A nanobody against an AraC-family transcriptional regulator

The nanobody in this study covers a patch of helices and adjoining loops on an AraC-family transcriptional regulator from Haliscomenobacter. The surface is mixed: exposed leucines, a valine, a proline and a tyrosine lie among glutamates, glutamines and a lysine. All the structures and effects described here are predicted by models, and none has been checked by experiment.

The target sequence, which may be a single domain of the protein: MEHLFSLRQTQLEHKSGRPQTDPQLVFEHIKSYFAERLQEKITLDELCKHFNCDKFKLLRQFKQHTGLSPINYLISLRIEEAKKLMYSNLPLVQIALESGFYDQSHFSNYFLKFVGLTPQVYRKSCLK

The starting nanobody: EVQLVESGGGLVQAGGSLRLSCVASGISIRYSAMAWYRQPPGNERDWVATIGARGTAYADSVKGRFTVSRDNAKNTLYLQMNSLEPEDTATYYCWDAKRKIWGQGTLVTVSS

Folding the sequences together gives this model.
């Protein structure tokens, strides 16, 4: 009946009365939330509590909007941060940790999945 | 308003131990990747160790001798340094990777 992201407008507008929240604006707030917290362990439950939303509706609607689950979207942002850090001389293990990955193996597996190259090949071949 | 302050440096004999602290104020380090770097006299700043939200990593030269840890309740990053060698002599710096800020450094001198 009612859409997930059209509820709880007052909880998103803490300070003063504002226009009804556009569902696309809620998704942009979630994207910004992730961008500010790349290195944090974020669970779906914590995300839903923060945005006061239903877990199943969030999963479905966020994927419909972005093409990715919320957690895979966060991982994509970590991959982009890692690409930026690869211009430095930092060891790959440090890049992994600074980008929010558990260790170098975790980083390499997701990097290969999202980019199509290992981090070592990417740094050597694509960044020159 | 945001500050990282290192302490615990000093003069120590080779083979000795020292624990460095980095106290953060104005920010929480709980979710940051935090690191230690060191700058030997007359040299470039070198990476020593990093603690992320979920793991740690060390430079080869310190593995097995140094341990990075943090105490979120005290908002403090630690570096336990054991089996110190004269080549460990340096100014040690704390780094917050999330906010890209440095501490002021603490000098460690290891005498032979």
């Amino acid at each position: 009946m009612e859409h997930l992201f059209s509820l709880r407008q007052t909880q998103l507008e803490h300070k003063s009365g504002r226009p009804q929240t556009d569902p696309q604006l809620v998704f942009e707030h979630i994207k910004s939330y992730f961008a500010e917290r790349l290195q944090e362990k974020i669970t779906l439950d914590e995300l839903c509590k923060h945005f006061n939303c239903d877990k199943f509706k969030l999963l479905r609607q966020f994927k419909q909007h972005t093409g990715l689950s919320p957690i895979n979207y966060l991982i994509s942002l970590r991959i982009e941060e890692a690409k930026k850090l690869m211009y430095s001389n930092l060891p790959l293990v440090q890049i992994a940790l600074e980008s929010g990955f558990y260790d170098q193996s975790h980083f390499s597996n997701y990097f290969l999945k999202f980019v199509g190259l290992t981090p070592q090949v990417y740094r050597k071949s694509c960044l020159k | 308003e945001v500050q990282l302050v290192e302490s615990g440096g000093g003069l120590v004999q080779a083979g000795g131990s020292l624990r460095l602290s980095c106290v953060a104020s104005g920010i929480s380090i709980r979710y940051s990747a935090m690191a230690w770097y060191r700058q030997p006299p007359g040299n470039e700043r070198d990476w020593v160790a990093t603690i992320g939200a979920r793991g740690t990593a060390y430079a080869d030269s310190v593995k097995g001798r140094f341990t990075v840890s943090r105490d979120n309740a005290k908002n403090t990053l630690y570096l336990q340094m054991n089996s110190l060698e004269p080549e460990d002599t340096a100014t040690y710096y704390c780094w917050d990777a999330k906010r890209k800020i440095w501490g002021q450094g603490t000098l460690v001198t290891v005498s032979s």

Numbering is sequential along each chain and follows no antibody scheme. Target residues are always labelled as such, and all others belong to the nanobody. In the starting model, CDR1 lies against target Q39, E40 and E98, and CDR2 covers target V93, L97 and Y102. CDR3 rests on target E98 and forms salt bridges from K98 to target E40 and from K100 to target E81. Framework residue W47 meets target P91 and Q94. Each mutant is made from, and compared with, the parent sequence, meaning the best design up to that point.

The first mutant is R54→K/A97→I. R54 in CDR2 lies against target Y102, and A97 in CDR3 against target E98. Predicted binding is much weaker, and no reliable pose emerges. Lysine keeps the charge but lacks arginine's flat guanidinium group, while isoleucine brings a branched hydrocarbon up to a carboxylate. Either could be responsible.

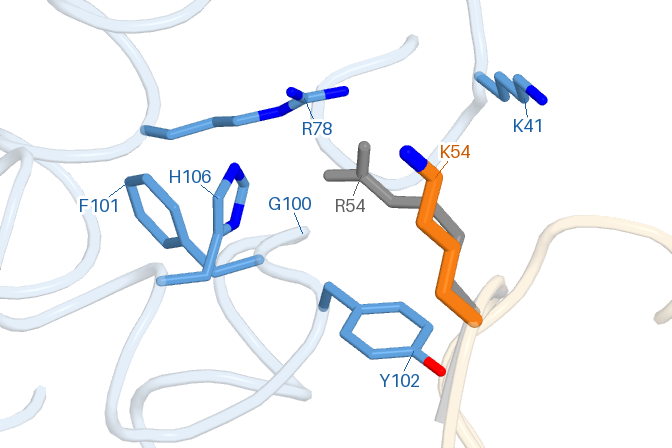
R54→K, laid onto the parent's pose near target K41 and Y102, with the old side chain in gray, the new one in orange and target residues in blue. The close-ups each come from a single predicted structure, whose polar contacts are dashed; the discussion ignores those that don't recur across predictions.

G55→L/A97→L replaces the same alanine beside target E98, along with a CDR2 glycine that only grazes target L97 and Y102. Here too predicted binding is far weaker, and the nanobody has no settled position. Leucine offers the glutamate no polar partner, and a greasy side chain at 55 may fit the loop poorly.

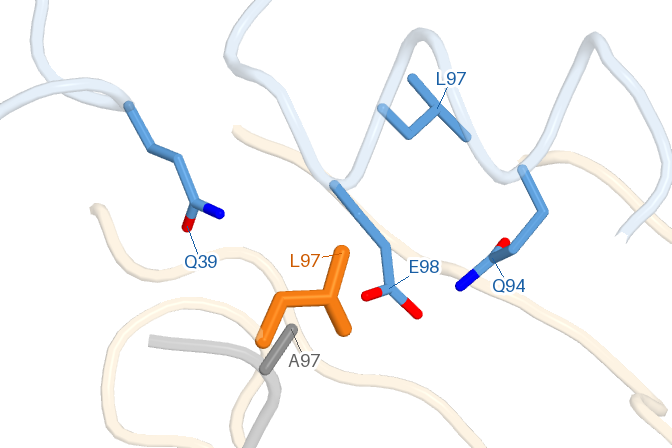
A97→L with target Q39, Q94, L97 and E98.

In Y31→L/R54→N, the replaced residues are the CDR1 tyrosine resting on target E40 and the arginine on target Y102. The result is much weaker predicted binding, with an uncertain pose. Both new side chains are shorter, so a loss of reach is plausible.

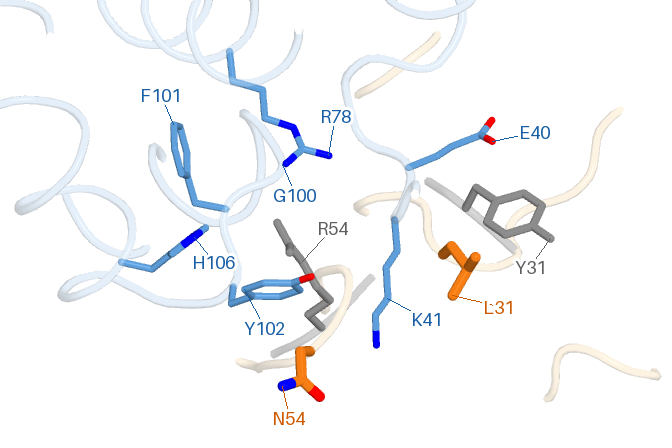
Y31→L and R54→N with target E40, K41 and Y102.

S32→R/A33→S alters neighbours in CDR1. S32 just brushes target Q39, whereas A33 hydrogen-bonds to it through the backbone and sits against target E98. Predicted binding is weaker. There is no dependable model of the complex, but a long arginine or an added hydroxyl might disturb the loop's close approach.

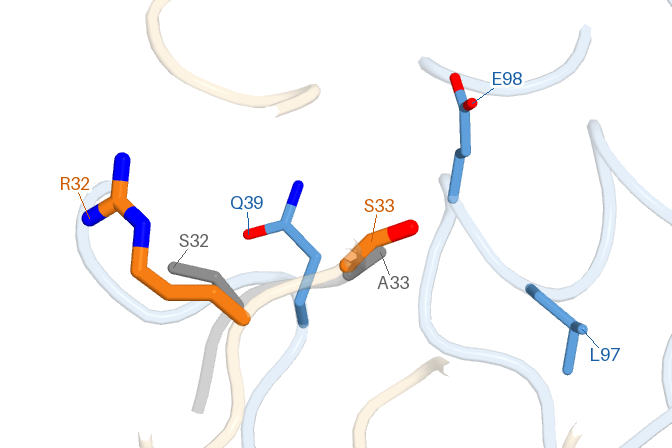
S32→R and A33→S with target Q39, L97 and E98.

R54→F/K98→L exchanges two positive residues, one lying on target Y102 and the other paired with target E40. Predicted binding becomes much weaker, and no convincing pose remains. Leucine cannot form the lysine's salt bridge, a possible cause, though this mutant does not separate the two replacements.

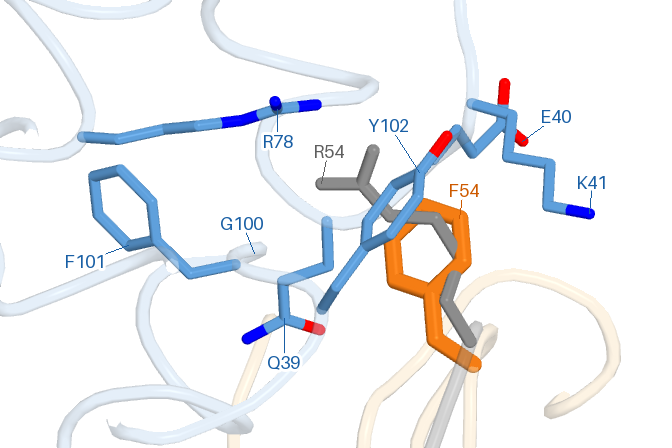
R54→F with target E40, K41 and Y102.

With Y31→N/A33→V, the residues changed are the tyrosine on target E40 and the alanine at target Q39 and E98. The mutant's predicted binding is far weaker and its placement unresolved. Asparagine gives up the broad ring, and valine branches right beside a backbone that makes a hydrogen bond, so either may loosen CDR1.

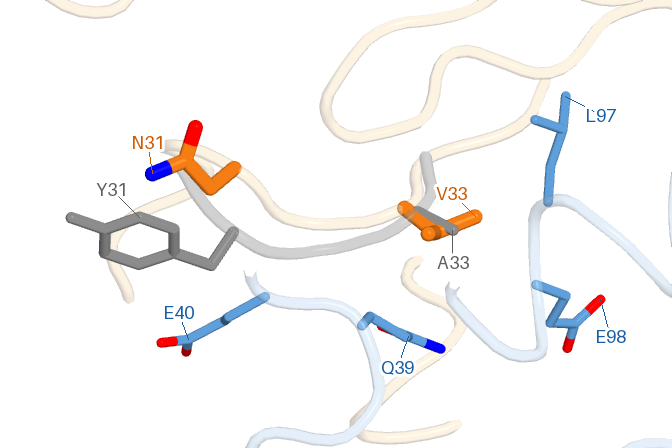
Y31→N and A33→V with target Q39, E40 and E98.

Y31→M/A33→F revisits those contacts, with target E40 at position 31 and target Q39 and E98 at position 33. Again predicted binding is much weaker, without a trustworthy pose. A phenyl ring may need more room than the alanine's site offers, although the missing tyrosine could matter as much.

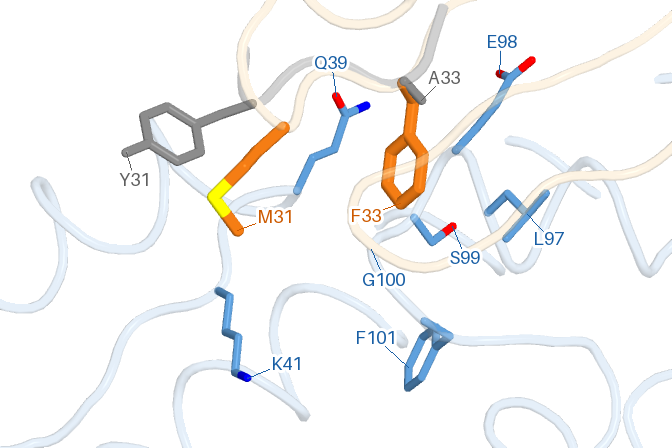
Y31→M and A33→F, laid onto the parent's pose near target Q39, L97 and E98.

R54→I/G55→M changes the arginine against target Y102 and the glycine skimming target L97 and Y102. Much weaker predicted binding follows, and the model finds no firm arrangement. Hydrophobic character alone evidently does not suit this stretch of CDR2; side-chain shape or loop geometry may count for more.

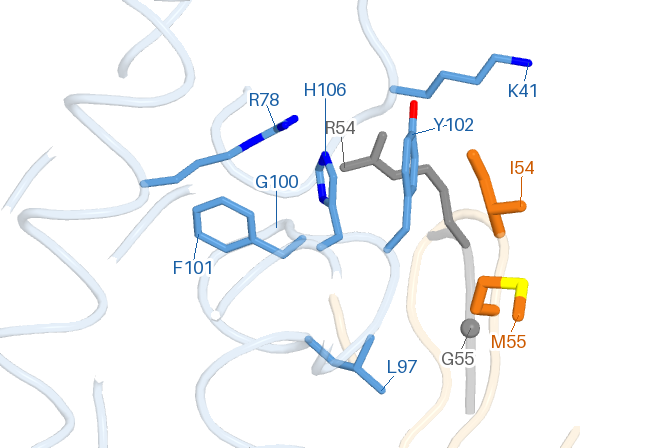
R54→I and G55→M with target K41, L97 and Y102.

T50→H/R54→L replaces the CDR2 threonine lying on target L97 and the arginine lying on target Y102. Predicted binding is far weaker than the parent's, with no clear pose. Histidine may crowd the threonine's site, or leucine may cover the tyrosine poorly.

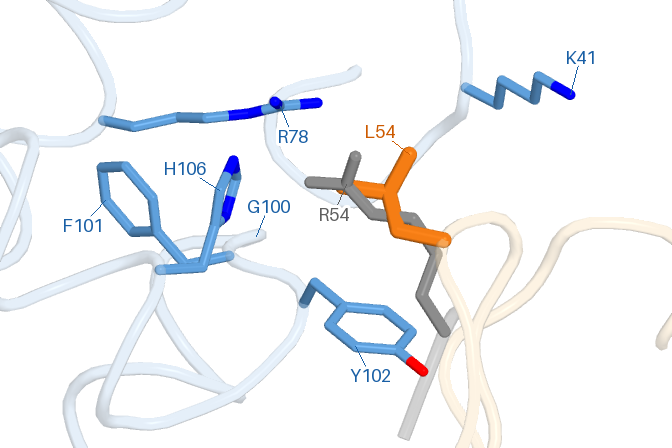
R54→L with target K41, G100 and Y102.

In G52→N/A97→R, the CDR2 glycine has no consistent contact with the target, and the alanine touches target E98. Predicted binding is much stronger, and this mutant becomes the parent sequence. N52 lies against target L97 and hydrogen-bonds to the backbone of target L97 and F101. R97 forms a salt bridge with target E98 and lies along both that residue and target L85. Elsewhere, T50 gains contact and a hydrogen bond with target E98, A57 reaches target L97, and W47 loses a hydrogen bond to target Q94.

Arginine seems suited to its site because it combines a hydrocarbon stem for the leucine with a positive tip for the glutamate, which isoleucine and leucine lack. Asparagine's amide is a natural partner for exposed backbone. The gain belongs to the pair, since neither replacement is made alone.

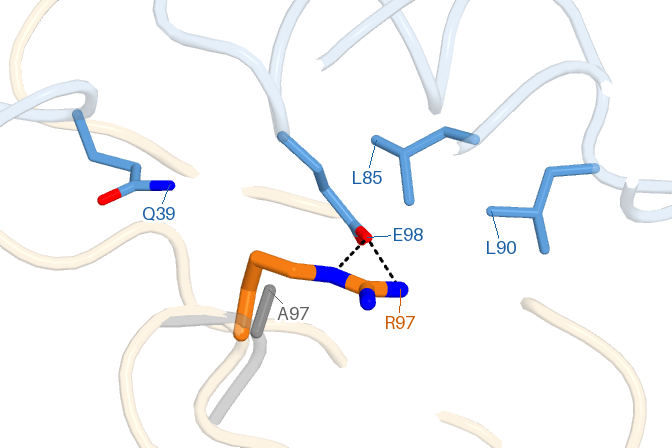
A97→R with target Q39, L85, L90 and E98.

Y31→K/T50→N removes the tyrosine on target E40 and the threonine that now touches target L97 and hydrogen-bonds to target E98. Predicted binding is much weaker, and the pose becomes unreliable. A possible charge pair with target E40 does not rescue the mutant. Asparagine may also be unable to supply both the small nonpolar surface and the well-placed hydroxyl of threonine.

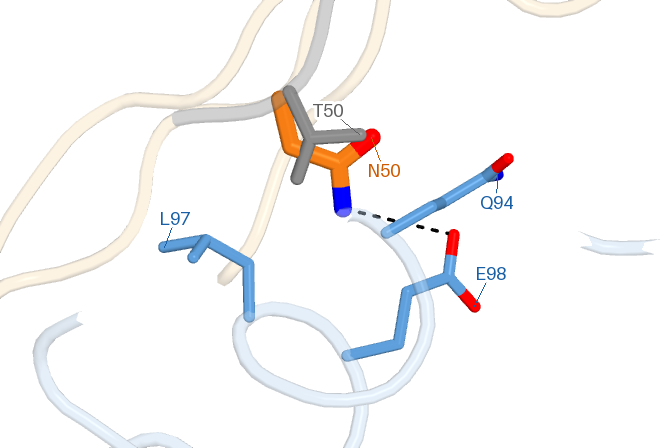
T50→N with target Q94, L97 and E98.

A33→S/R97→Y replaces the alanine against target Q39 and E98 and the arginine that spans target L85 and E98. This time predicted binding is weaker. Y97 still lies on both of the arginine's partners and adds a hydrogen bond to target E81, but the salt bridge is gone. S33 touches only target Q39, and T50 no longer presses against target E98. Position 97 can therefore accommodate a large side chain, and the loss probably reflects poorer engagement of the glutamate, to which both replacements may contribute.

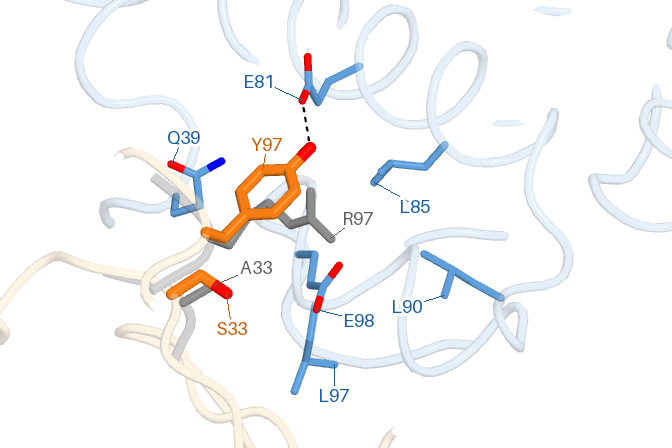
A33→S and R97→Y with target Q39, E81, L85 and E98.

N52→G/G55→N moves an asparagine along CDR2. N52 is bonded to the backbone of target L97 and F101, while G55 makes only glancing contact with target L97 and Y102. The outcome is stronger predicted binding, and both replacements pass into the parent sequence. N55 lies on target Y102 and hydrogen-bonds to its backbone, whereas G52 hardly reaches target L97 and A57 loses its contact there. The contacts do not explain why this trade is favorable. One possibility is that asparagine, which tolerates many of glycine's backbone angles, preserves the loop while adding a bond that leucine and methionine side chains cannot make.

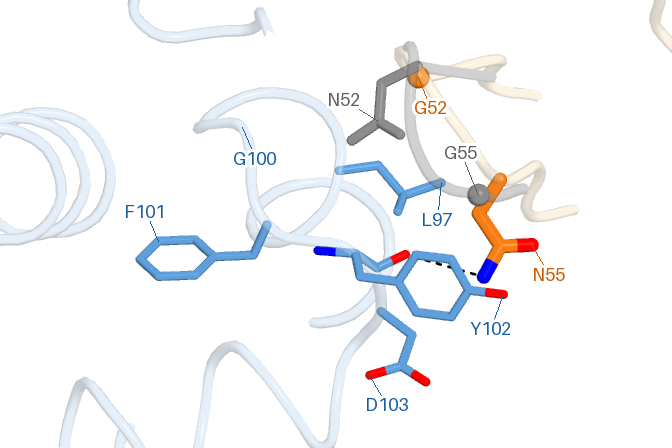
N52→G and G55→N with target L97, F101 and Y102.

G52→N/R54→F changes the glycine that grazes target L97 and the arginine that lies on target Y102 and K41, close to the lysine's like charge. Predicted binding is stronger, making this the new parent sequence. N52 recovers its contact with target L97 and its bonds to the backbone of target L97 and F101. F54 lies against target K41 and Y102, and N55 keeps its hydrogen bond while losing its close contact with the tyrosine. A neutral ring plausibly retains the flat contact without the repulsion, though the restored asparagine may account for some or all of the gain. The earlier poor showing of F54 may thus reflect the accompanying K98→L or the different parent.

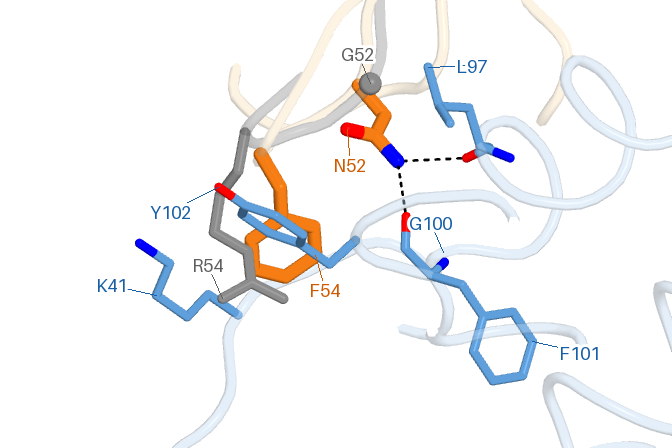
G52→N and R54→F with target K41, L97, F101 and Y102.

N52→G/N55→S replaces both asparagines, the first bonded to the backbone of target L97 and F101 and the second to that of target Y102. The mutant has weaker predicted binding. S55 keeps the bond to target Y102, but G52 forms neither of the others and scarcely touches target L97. This points toward position 52 as the source of the loss, without excluding a cost from serine.

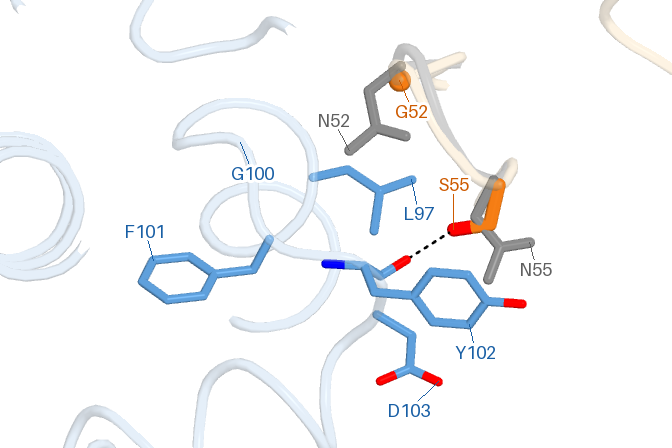
N52→G and N55→S with target L97, F101 and Y102.

In S32→L/A57→W, the serine lightly touches target Q39 and the CDR2 alanine sits on target V93. Predicted binding is far weaker, and no credible pose is found. Tryptophan may be too large for a place where a methyl group already reaches the target, and leucine could also disturb CDR1.

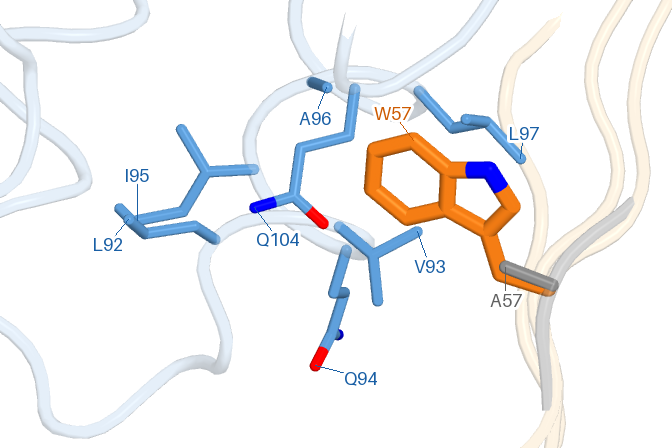
A57→W, laid onto the parent's pose near target V93, Q94 and L97.

N55→W/A57→M replaces the asparagine bonded to the backbone of target Y102 and the alanine on target V93. Much weaker predicted binding results, with the nanobody's position in doubt. Tryptophan is unlikely to reproduce the short-range bond made by asparagine or serine, and methionine may crowd the valine.

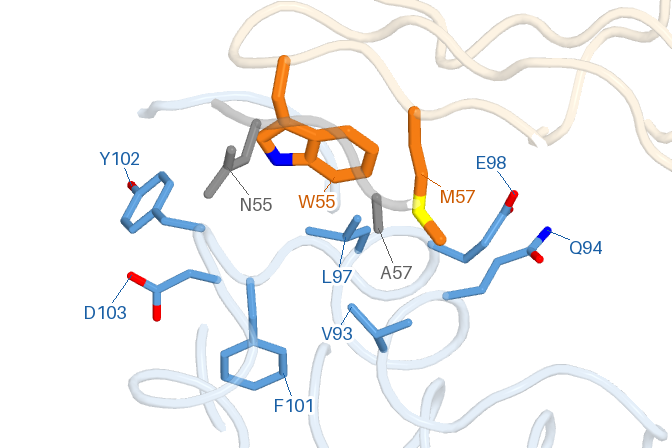
N55→W and A57→M with target V93, L97 and Y102.

The best design overall is the parent sequence produced by G52→N/R54→F, which differs from the start by G52→N/R54→F/G55→N/A97→R. Its predicted binding is much stronger than the starting nanobody's, and its interface is modelled with confidence. In that model, framework Y37 hydrogen-bonds to target Q94, W47 covers target P91, V93 and Q94, and K98 bonds to the backbone of target E36 in place of its original salt bridge.

The final sequence: EVQLVESGGGLVQAGGSLRLSCVASGISIRYSAMAWYRQPPGNERDWVATINAFNTAYADSVKGRFTVSRDNAKNTLYLQMNSLEPEDTATYYCWDRKRKIWGQGTLVTVSS

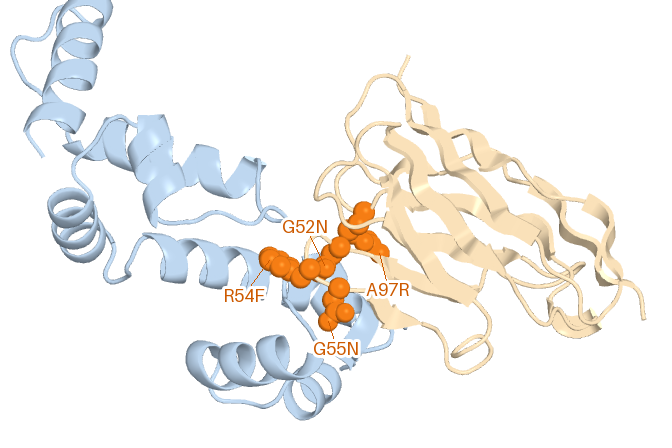
The final complex, with the target in pale blue, the nanobody in pale orange and the side chains that differ from the start as orange spheres.

The predictions favor a binder that surrounds target L97 and E98 and bonds to the backbone of the loop that follows them. Position 97 does best with arginine, long enough to lie on target L85 and charged to pair with target E98, supported by threonine at 50. Positions 52 and 55 favor small polar side chains, asparagine in the best design, directed at the backbone of target L97, F101 and Y102. At 54, a neutral aromatic ring suits target K41 and Y102 once those asparagines are present.

Because replacements come in pairs, the cautions are less specific. The predictions favor keeping Y31 on target E40, lysine at 98, and small residues at 32, 33 and 57, where the binder approaches target Q39, E98 and V93. They disfavor purely aliphatic side chains at 97, large hydrophobic ones at 55, and added bulk where an alanine already meets the target.